The target is dephospho-CoA kinase from Tissierellia.

Target sequence: MKSRVVGITGSIATGKSTVTDILKDLGYNVIDADKIAHQLMKVGNENYDAIVSYFGDKILNPDKSINRKKLGNIVFNDKKQLNKLNNLTHDNIFNKIKENIEFYKNEIIFVDIPLLIELKIKGALSIEFDEIWLVYVDRQIQIERLAKRNNISYDEAEKLVNTQINIDDKVQYCDFILDNSKDIDYVKKQIIEKMRTL

Starting binder sequence: MELTKEQKQERLRKAYRKILKNNYGEDVTASDDTVDQIIEILEFLQMMGAGPDYEIEDPDEDLAGYTPLDFVEVDENKKIVIKQ

In silico complex, binder last:
């Protein structure tokens, strides 16, 4: 069996960007879903147009960019509007991802989606992946790395990690667990071995 | 494994109820509608570049560093509700 479209996910401070950088250095292409979502929210882009068409000018800053706090205030107090907003924007994001996948149609392509498992479980993920990889470190390492990265206390980092699904609860949804608890060479070794089976 | 959409949603709700109990105590409860709304808030935050997974602050981000739990509170009956 051949795997072409590989989803990558993780959790806060698991080092997903380190893994995707290694994949790029090895010559693989990686689609960054957060970067696409951000681009589509800029003035003149698909999600900007959809949001402004539905919610109107009241949610804009003076420079015509979307005022995220004003939009949040509307949707956090109205479940129907929040659901509408998410439905307006998901298709454009996933359509752009699919366009990028098709551009690489004869190559292995990695798709980096932070909320991959959450969206898959909810049925809001319209991309079919041949495999899903989880960039993994145990919870203690997550907290320690987050504290160092953000220059915050262990307790503050633990609070942030505790707002997410425990990474161990994500394992059951993934086909390959990529251990990022050690050095870069160990990550490369795991990737190289895994690629022999794709 | 073929789970129905409802069975998949219930697994996600169970995961988020665990998050709520870990943060607010084992005796808290939340309705399915409240848990679903918390999950929708997470999706919104991620799309806005403000989710808990963002590593880089954007000067224009009004929601930078927020999590869905910043938008909930516990009422006098130990029930999780969305902040007004």
């Amino acid at each position: 069996m051949k795997s072409r479209v590989v989803g990558i996910t993780g959790s806060i401070a698991t080092g997903k960007s380190t893994v995707t950088d290694i994949l790029k250095d090895l010559g693989y292409n990686v689609i960054d879903a957060d970067k696409i979502a951000h681009q589509l929210m800029k003035v003149g882009n698909e999600n900007y147009d959809a949001i402004v068409s539905y919610f109107g000018d009241k949610i804009l800053n003076p420079d015509k960019s979307i005022n995220r706090k004003k939009l949040g205030n509307i949707v956090f107090n109205d479940k129907k509007q929040l659901n509408k907003l998410n439905n307006l924007t998901h298709d454009n994001i996933f359509n752009k991802i699919k366009e990028n996948i098709e551009f690489y149609k004869n190559e292995i392509i990695f798709v980096d989606i932070p909320l991959l498992i959450e969206l898959k479980i909810k049925g809001a993920l319209s991309i079919e992946f041949d495999e899903i990889w989880l960039v993994y470190v145990d919870r203690q390492i997550q907290i320690e790395r987050l504290a160092k990265r953000n220059n915050i206390s262990y307790d503050e980092a633990e609070k942030l990690v505790n707002t997410q699904i425990n990474i161990d609860d994500k394992v059951q949804y993934c086909d390959f667990i990529l251990d990022n608890s050690k050095d870069i060479d160990y990550v490369k070794k795991q990737i190289i071995e895994k690629m022999r089976t794709l | 494994m073929e789970l129905t959409k409802e069975q998949k949603q219930e697994r996600l709700r169970k995961a988020y109820r665990k998050i709520l109990k870990n943060n607010y105590g084992e005796d808290v409860t939340a309705s399915d509608d409240t848990v679903d709304q918390i999950i929708e808030i997470l999706e919104f935050l991620q799309m806005m570049g403000a989710g808990p997974d963002y590593e880089i602050e954007d000067p224009d981000e009004d929601l930078a560093g927020y999590t869905p739990l910043d938008f909930v509170e516990v009422d006098e009956n130990k029930k999780i509700v969305i902040k007004q």

The structures and the effects on binding are all computational predictions, and none has been tested experimentally.

Round 1 mutates binder Lys8 to Thr and Leu12 to Lys, and the calculation strongly disfavors the pair. In the starting design, which serves as the template, both helix 1 residues rest against target Ile121, and Leu12 also meets target Glu118. The mutant cannot be placed reliably on the target, so its contacts are unknown.

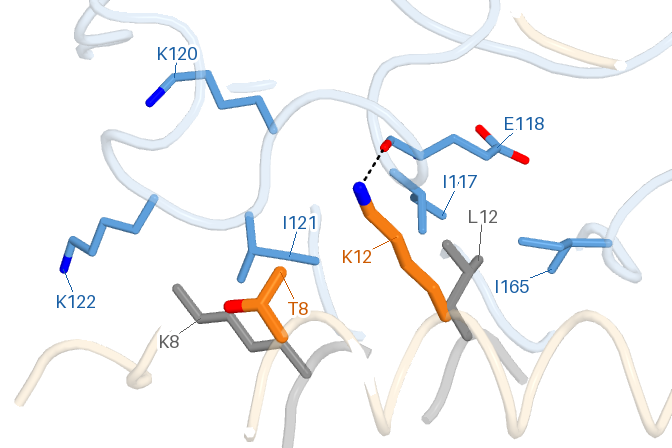
Lys8 to Thr and Leu12 to Lys near target Glu118 and Ile121, with old side chains gray, new ones orange and target residues blue. The close-ups each come from a single predicted structure, whose polar contacts are dashed; the text counts only contacts that most of the models share.

In round 2, Glu40 to Asp in binder helix 2 makes no appreciable difference. The shorter acid gives up side-chain hydrogen bonds to target Asn83 and Asn86 but keeps the salt bridge to Lys122, which may be enough. The template is unchanged.

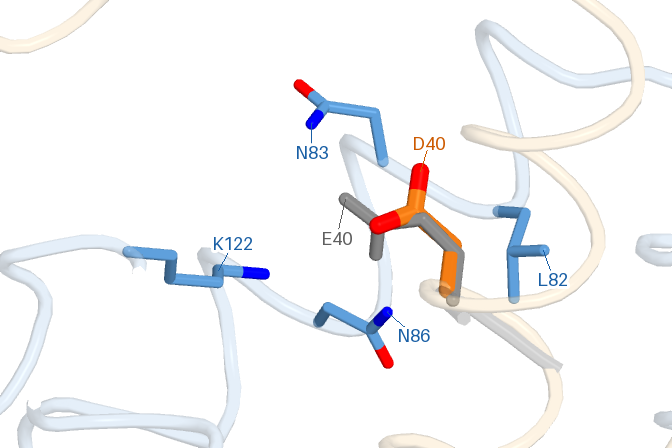
Glu40 to Asp beside target Asn83, Asn86 and Lys122.

Round 3 changes Pro52 to Gln in a binder loop, and the calculation is indifferent. Proline only grazes target Ile12 and Gln164, whereas glutamine lies against Ile12 and makes a backbone hydrogen bond to target Arg149. These contacts bring no evident benefit, and proline stays.

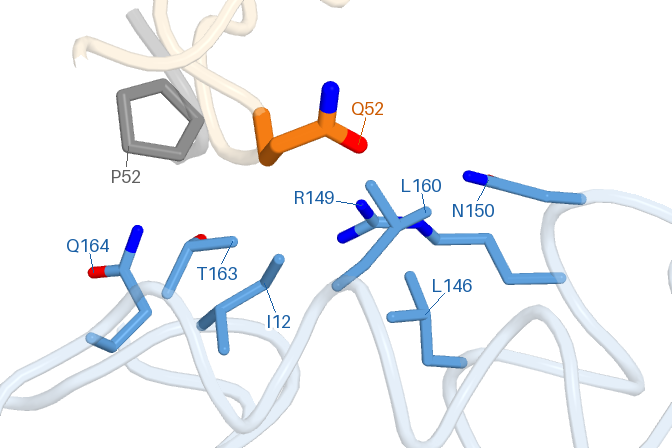
Pro52 to Gln near target Ile12, Arg149 and Gln164.

Ile41 to Ala and Glu43 to Lys, paired in round 4, are disfavored. In helix 2, the small alanine no longer reaches target Phe76. Lysine loses glutamate's hydrogen bond to target His90 and salt bridge to Lys122, and the binder shifts. Lost packing, the reversed charge or both could be responsible.

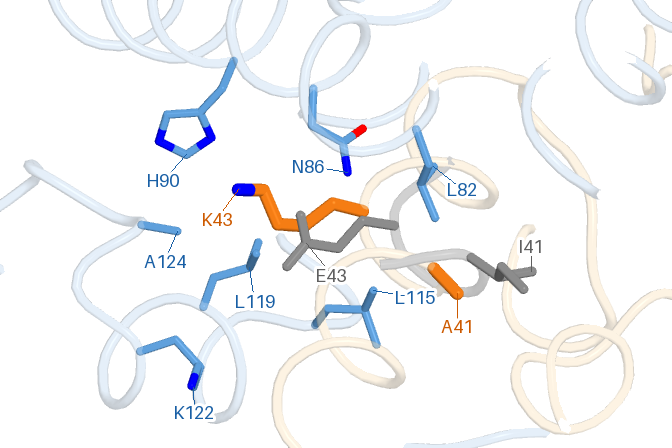
Ile41 to Ala and Glu43 to Lys near target Leu82, His90 and Lys122.

Round 5 combines Asn22 to Glu with Met47 to Phe, and the calculation favors them. In helix 2, phenylalanine keeps methionine's contact with target Ile93 and exchanges Leu85 and Thr89 for His90, Pro114 and Leu119. In helix 1, where asparagine has no stable partner, glutamate just reaches the oppositely charged target Arg139. Either change may help, and both enter the template.

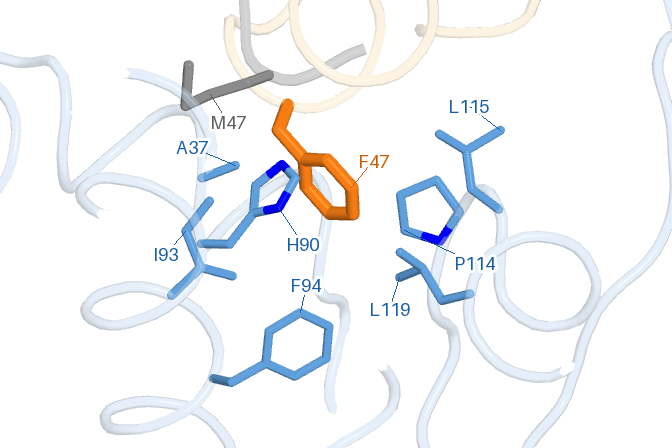
Met47 to Phe among target His90, Ile93, Pro114 and Leu119.

Round 6 introduces Ala15 to Leu, Gln37 to Leu and Glu61 to Gln, a set favored by the calculation. Binder Leu15 extends alanine's contact with target Ile165 to Asp169. Binder Leu37 stays against target Lys79 but cannot hydrogen-bond to the Phe76 backbone, while Gln61 in the binder loop settles more fully against target Arg68. Added packing is a plausible cause, though no mutation is isolated. All three are carried forward.

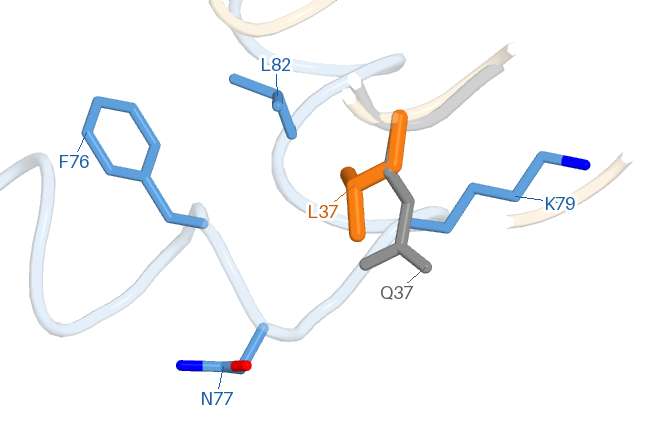
Gln37 to Leu beside target Phe76 and Lys79.

With Ile19 to His and Asp53 to Leu, round 7 is disfavored. Histidine preserves the helix 1 contacts with target Thr163, Gln164 and Ile165 and adds hydrogen bonds to the backbone there. In the loop, leucine loses aspartate's contact with target Ile12 and salt bridge to Arg149. That loss may dominate, although a polar ring in place of isoleucine could also be costly.

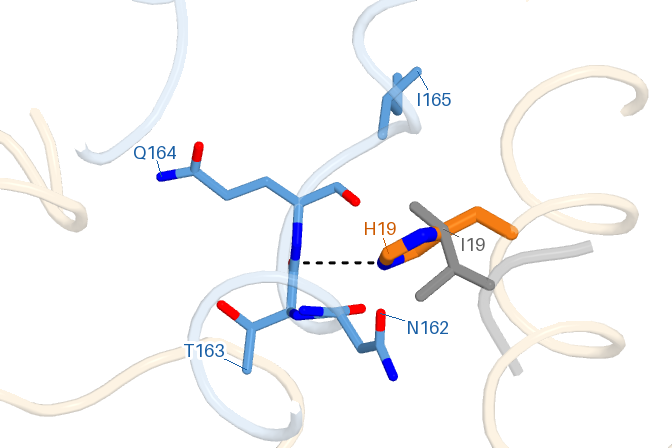
Ile19 to His against target Thr163, Gln164 and Ile165.

Round 8 brings Leu15 to Val, Asp33 to Glu and Glu43 to Trp, which the calculation heavily disfavors. Valine loses target Asp169, while binder Glu33 retains the salt bridge to target Lys79. The bulky tryptophan reaches target Phe94 and Leu119 but forfeits the salt bridge to Lys122, and the binder moves. As in round 4, this suggests that the acid at position 43 matters, though neither round changes it alone.

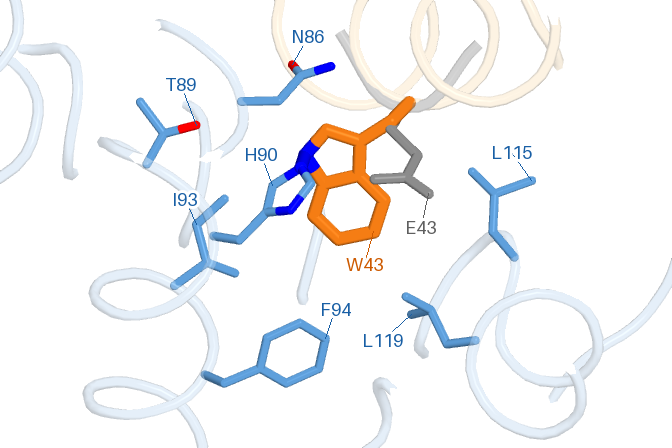
Glu43 to Trp among target Asn86, His90, Phe94 and Leu119.

In round 9, the loop mutations Asp62 to Thr, Leu63 to Val and Phe71 to Arg are together disfavored. Threonine lacks aspartate's hydrogen bonds to the backbone of target Arg68 and Lys69, and valine holds Lys69 but releases Arg68. The new arginine stays on target Phe76 and adds a hydrogen bond to Asn77. A looser grip around target Arg68 may explain the result.

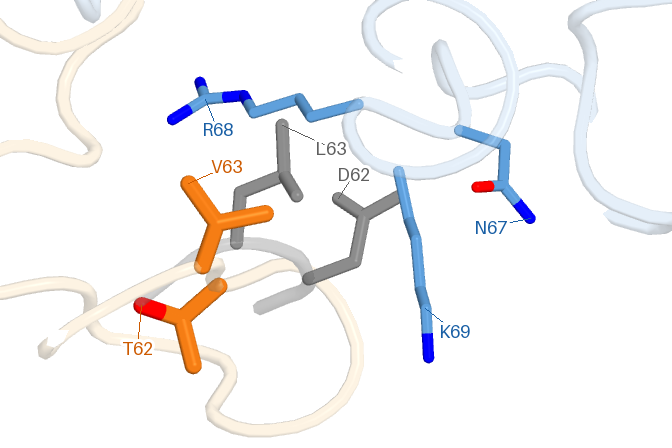
Asp62 to Thr and Leu63 to Val beside target Arg68 and Lys69.

Round 10, Asp62 to Glu, comes out level with the template and is not kept. Glutamate still touches target Lys69 but loses the same backbone hydrogen bonds, so their loss alone probably does not explain round 9.

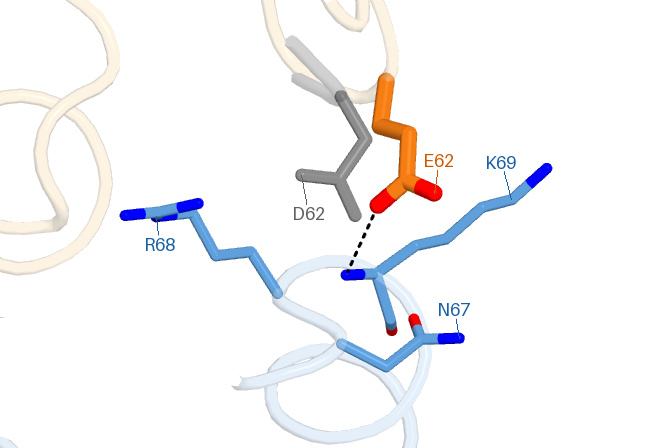
Asp62 to Glu near target Asn67, Arg68 and Lys69.

Round 11 pairs Met48 to Ile with Asp62 to Glu and is neither favored nor disfavored. In helix 2, isoleucine keeps target Met41 and the backbone hydrogen bond to Arg68, but lacks methionine's reach to Ile51 and Leu85. Glutamate again drops aspartate's hydrogen bonds, this time forming one with target Asn61. Neither mutation is retained.

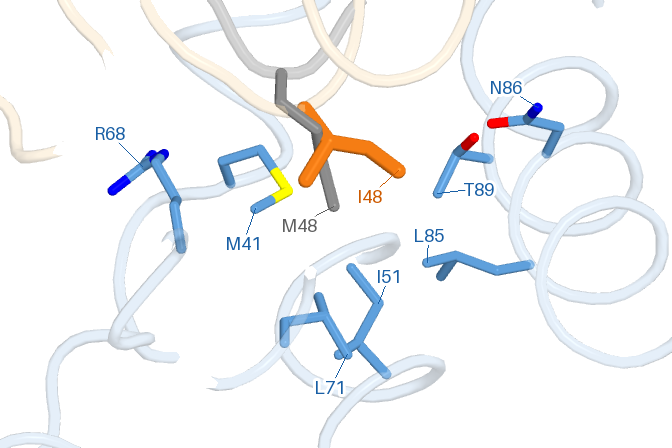
Met48 to Ile among target Met41, Ile51, Arg68 and Leu85.

Phe47 to Met with Met48 to Leu, in round 12, leaves the prediction about where it is. Binder residue 47 moves from target His90, Ile93, Phe94 and Leu119 to Met41, Ile51 and Thr89, while leucine keeps target Met41 and Arg68. This patch seems to accept several hydrophobic arrangements. The template stands.

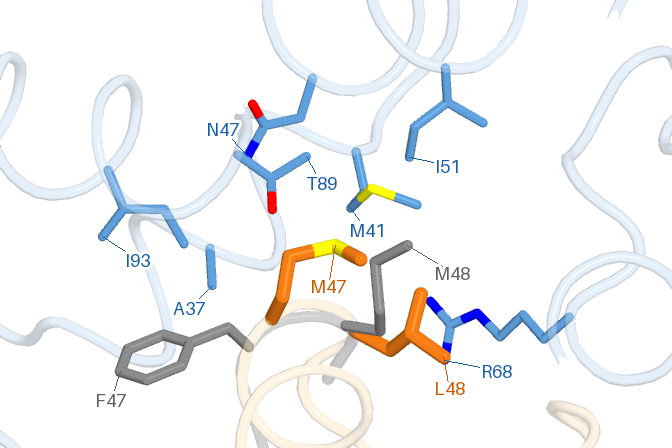
Phe47 to Met and Met48 to Leu near target Met41, Ile51 and Thr89.

Round 13 mutates Ala50 to Gly, with little computed effect. Neither residue makes a lasting contact with the target from this loop position, and alanine remains.

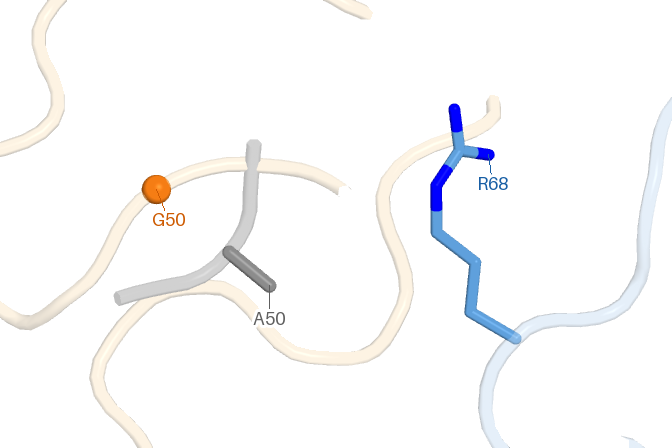
Ala50 to Gly with target Arg68.

Round 14 makes Leu42 to Val and Gln46 to Met in helix 2, and the calculation shows no preference. Both new side chains still meet target Leu115. Glutamine's hydrogen bond to target Asp34 and contact with Pro114 disappear at no apparent net cost. The pair is not adopted.

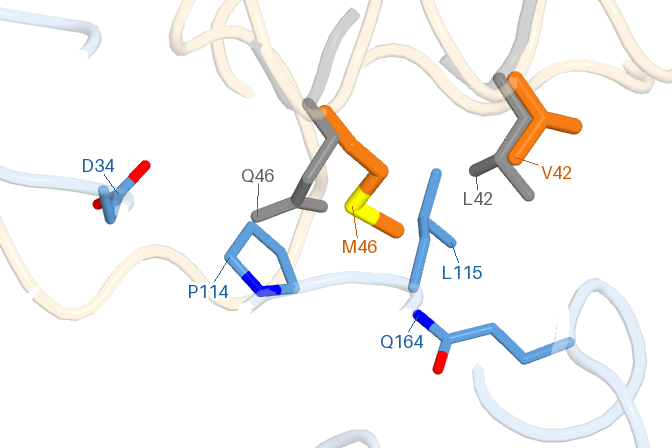
Leu42 to Val and Gln46 to Met near target Asp34, Pro114 and Leu115.

Leu42 to Ile, in round 15, is also neutral and is left out. Like leucine and valine, isoleucine lies against target Leu115, which suggests that aliphatic character matters more here than exact shape.

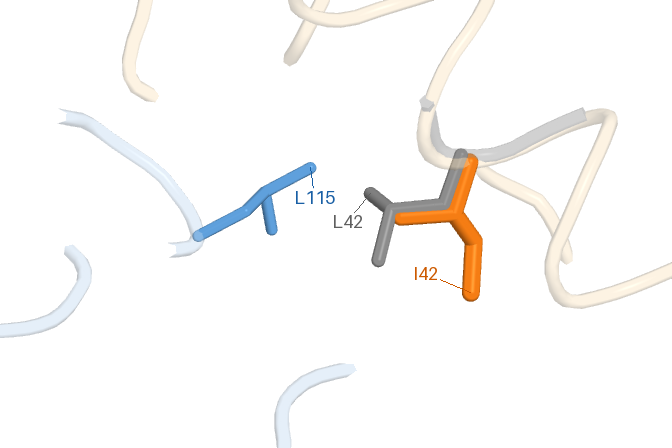
Leu42 to Ile beside target Leu115.

Round 16 tests Leu12 to Lys alone, and it is strongly disfavored. Leucine sits against target Glu118, Ile121 and Lys122, whereas the lysine variant has no dependable placement. Despite its charged residues, this patch appears to need a nonpolar partner. This mutation could by itself account for round 1.

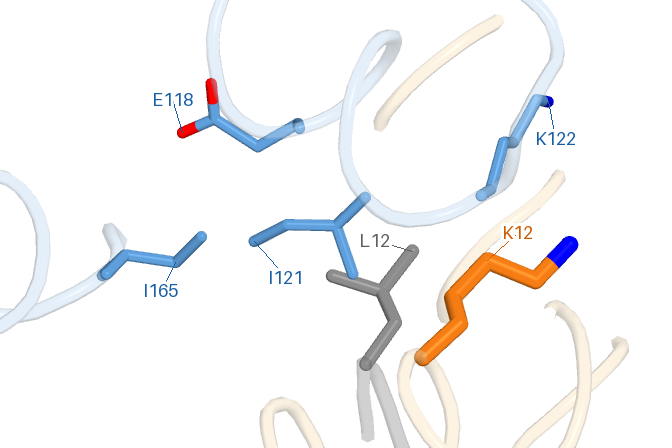
Leu12 to Lys near target Glu118, Ile121 and Lys122.

In round 17, Phe47 to Ile is favored by the calculation and joins the template. Isoleucine keeps target Ile93, picks up Thr89 and leaves His90, Phe94 and Leu119. A compact, branched side chain may fit this target helix more comfortably, but the contacts alone do not explain the gain.

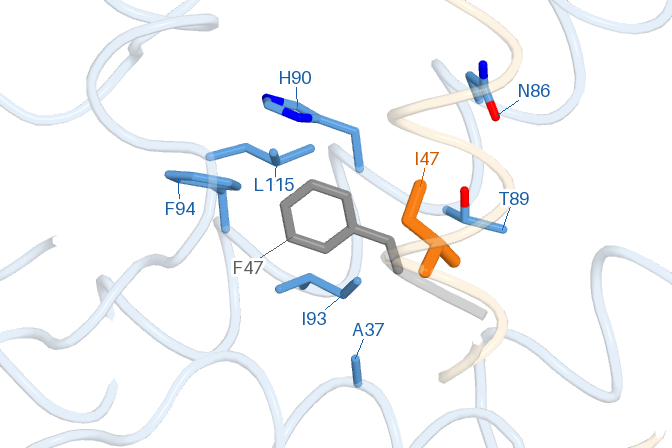
Phe47 to Ile among target Thr89, His90, Ile93 and Phe94.

The best design overall carries Ala15 to Leu, Asn22 to Glu, Gln37 to Leu, Met47 to Ile and Glu61 to Gln. The calculation strongly favors it over the start and models its interface with confidence.

Final binder sequence: MELTKEQKQERLRKLYRKILKENYGEDVTASDDTVDLIIEILEFLQIMGAGPDYEIEDPDQDLAGYTPLDFVEVDENKKIVIKQ

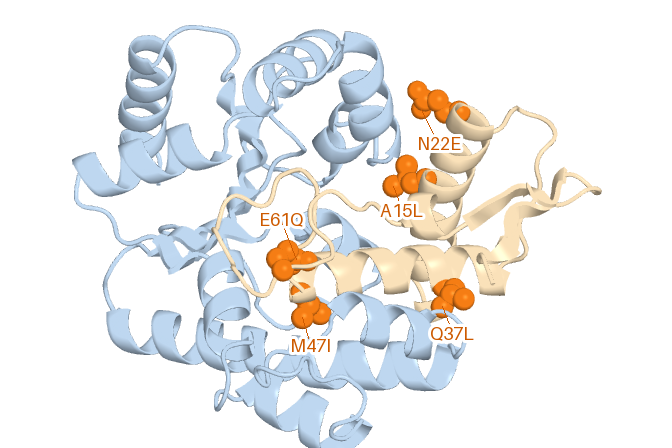
The final complex, with the target pale blue, the binder pale orange and side chains that differ from the start as orange spheres.

Against this target, the predictions favor two helices with nonpolar contact faces bordered by salt bridges. On helix 1, binder Leu12 covers target Ile121, and binder Leu15, Tyr16 and Ile19 gather around target Ile165. Binder Lys18 and Glu22 pair with target Asp169 and Arg139, respectively. On helix 2, binder Ile41 and Phe44 meet target Phe76, and isoleucine is preferred to phenylalanine at binder position 47. Positions 42 and 48 accept several medium-sized hydrophobic side chains.

The favored designs also keep acids facing the target's basic residues: binder Asp33 at Lys79, Glu40 and Glu43 at Lys122, and Asp53 at Arg149. Binder Asp62 and Leu63 hold the loop against target Arg68 and Lys69, and either acid serves at binder positions 40 and 62.

The clearest thing to avoid is lysine at binder position 12. Less certainly, because the evidence comes from combined mutations, the predictions argue against a basic or bulky residue at 43, losing the acid at 53 or 62, and shrinking binder Ile41 or Leu63.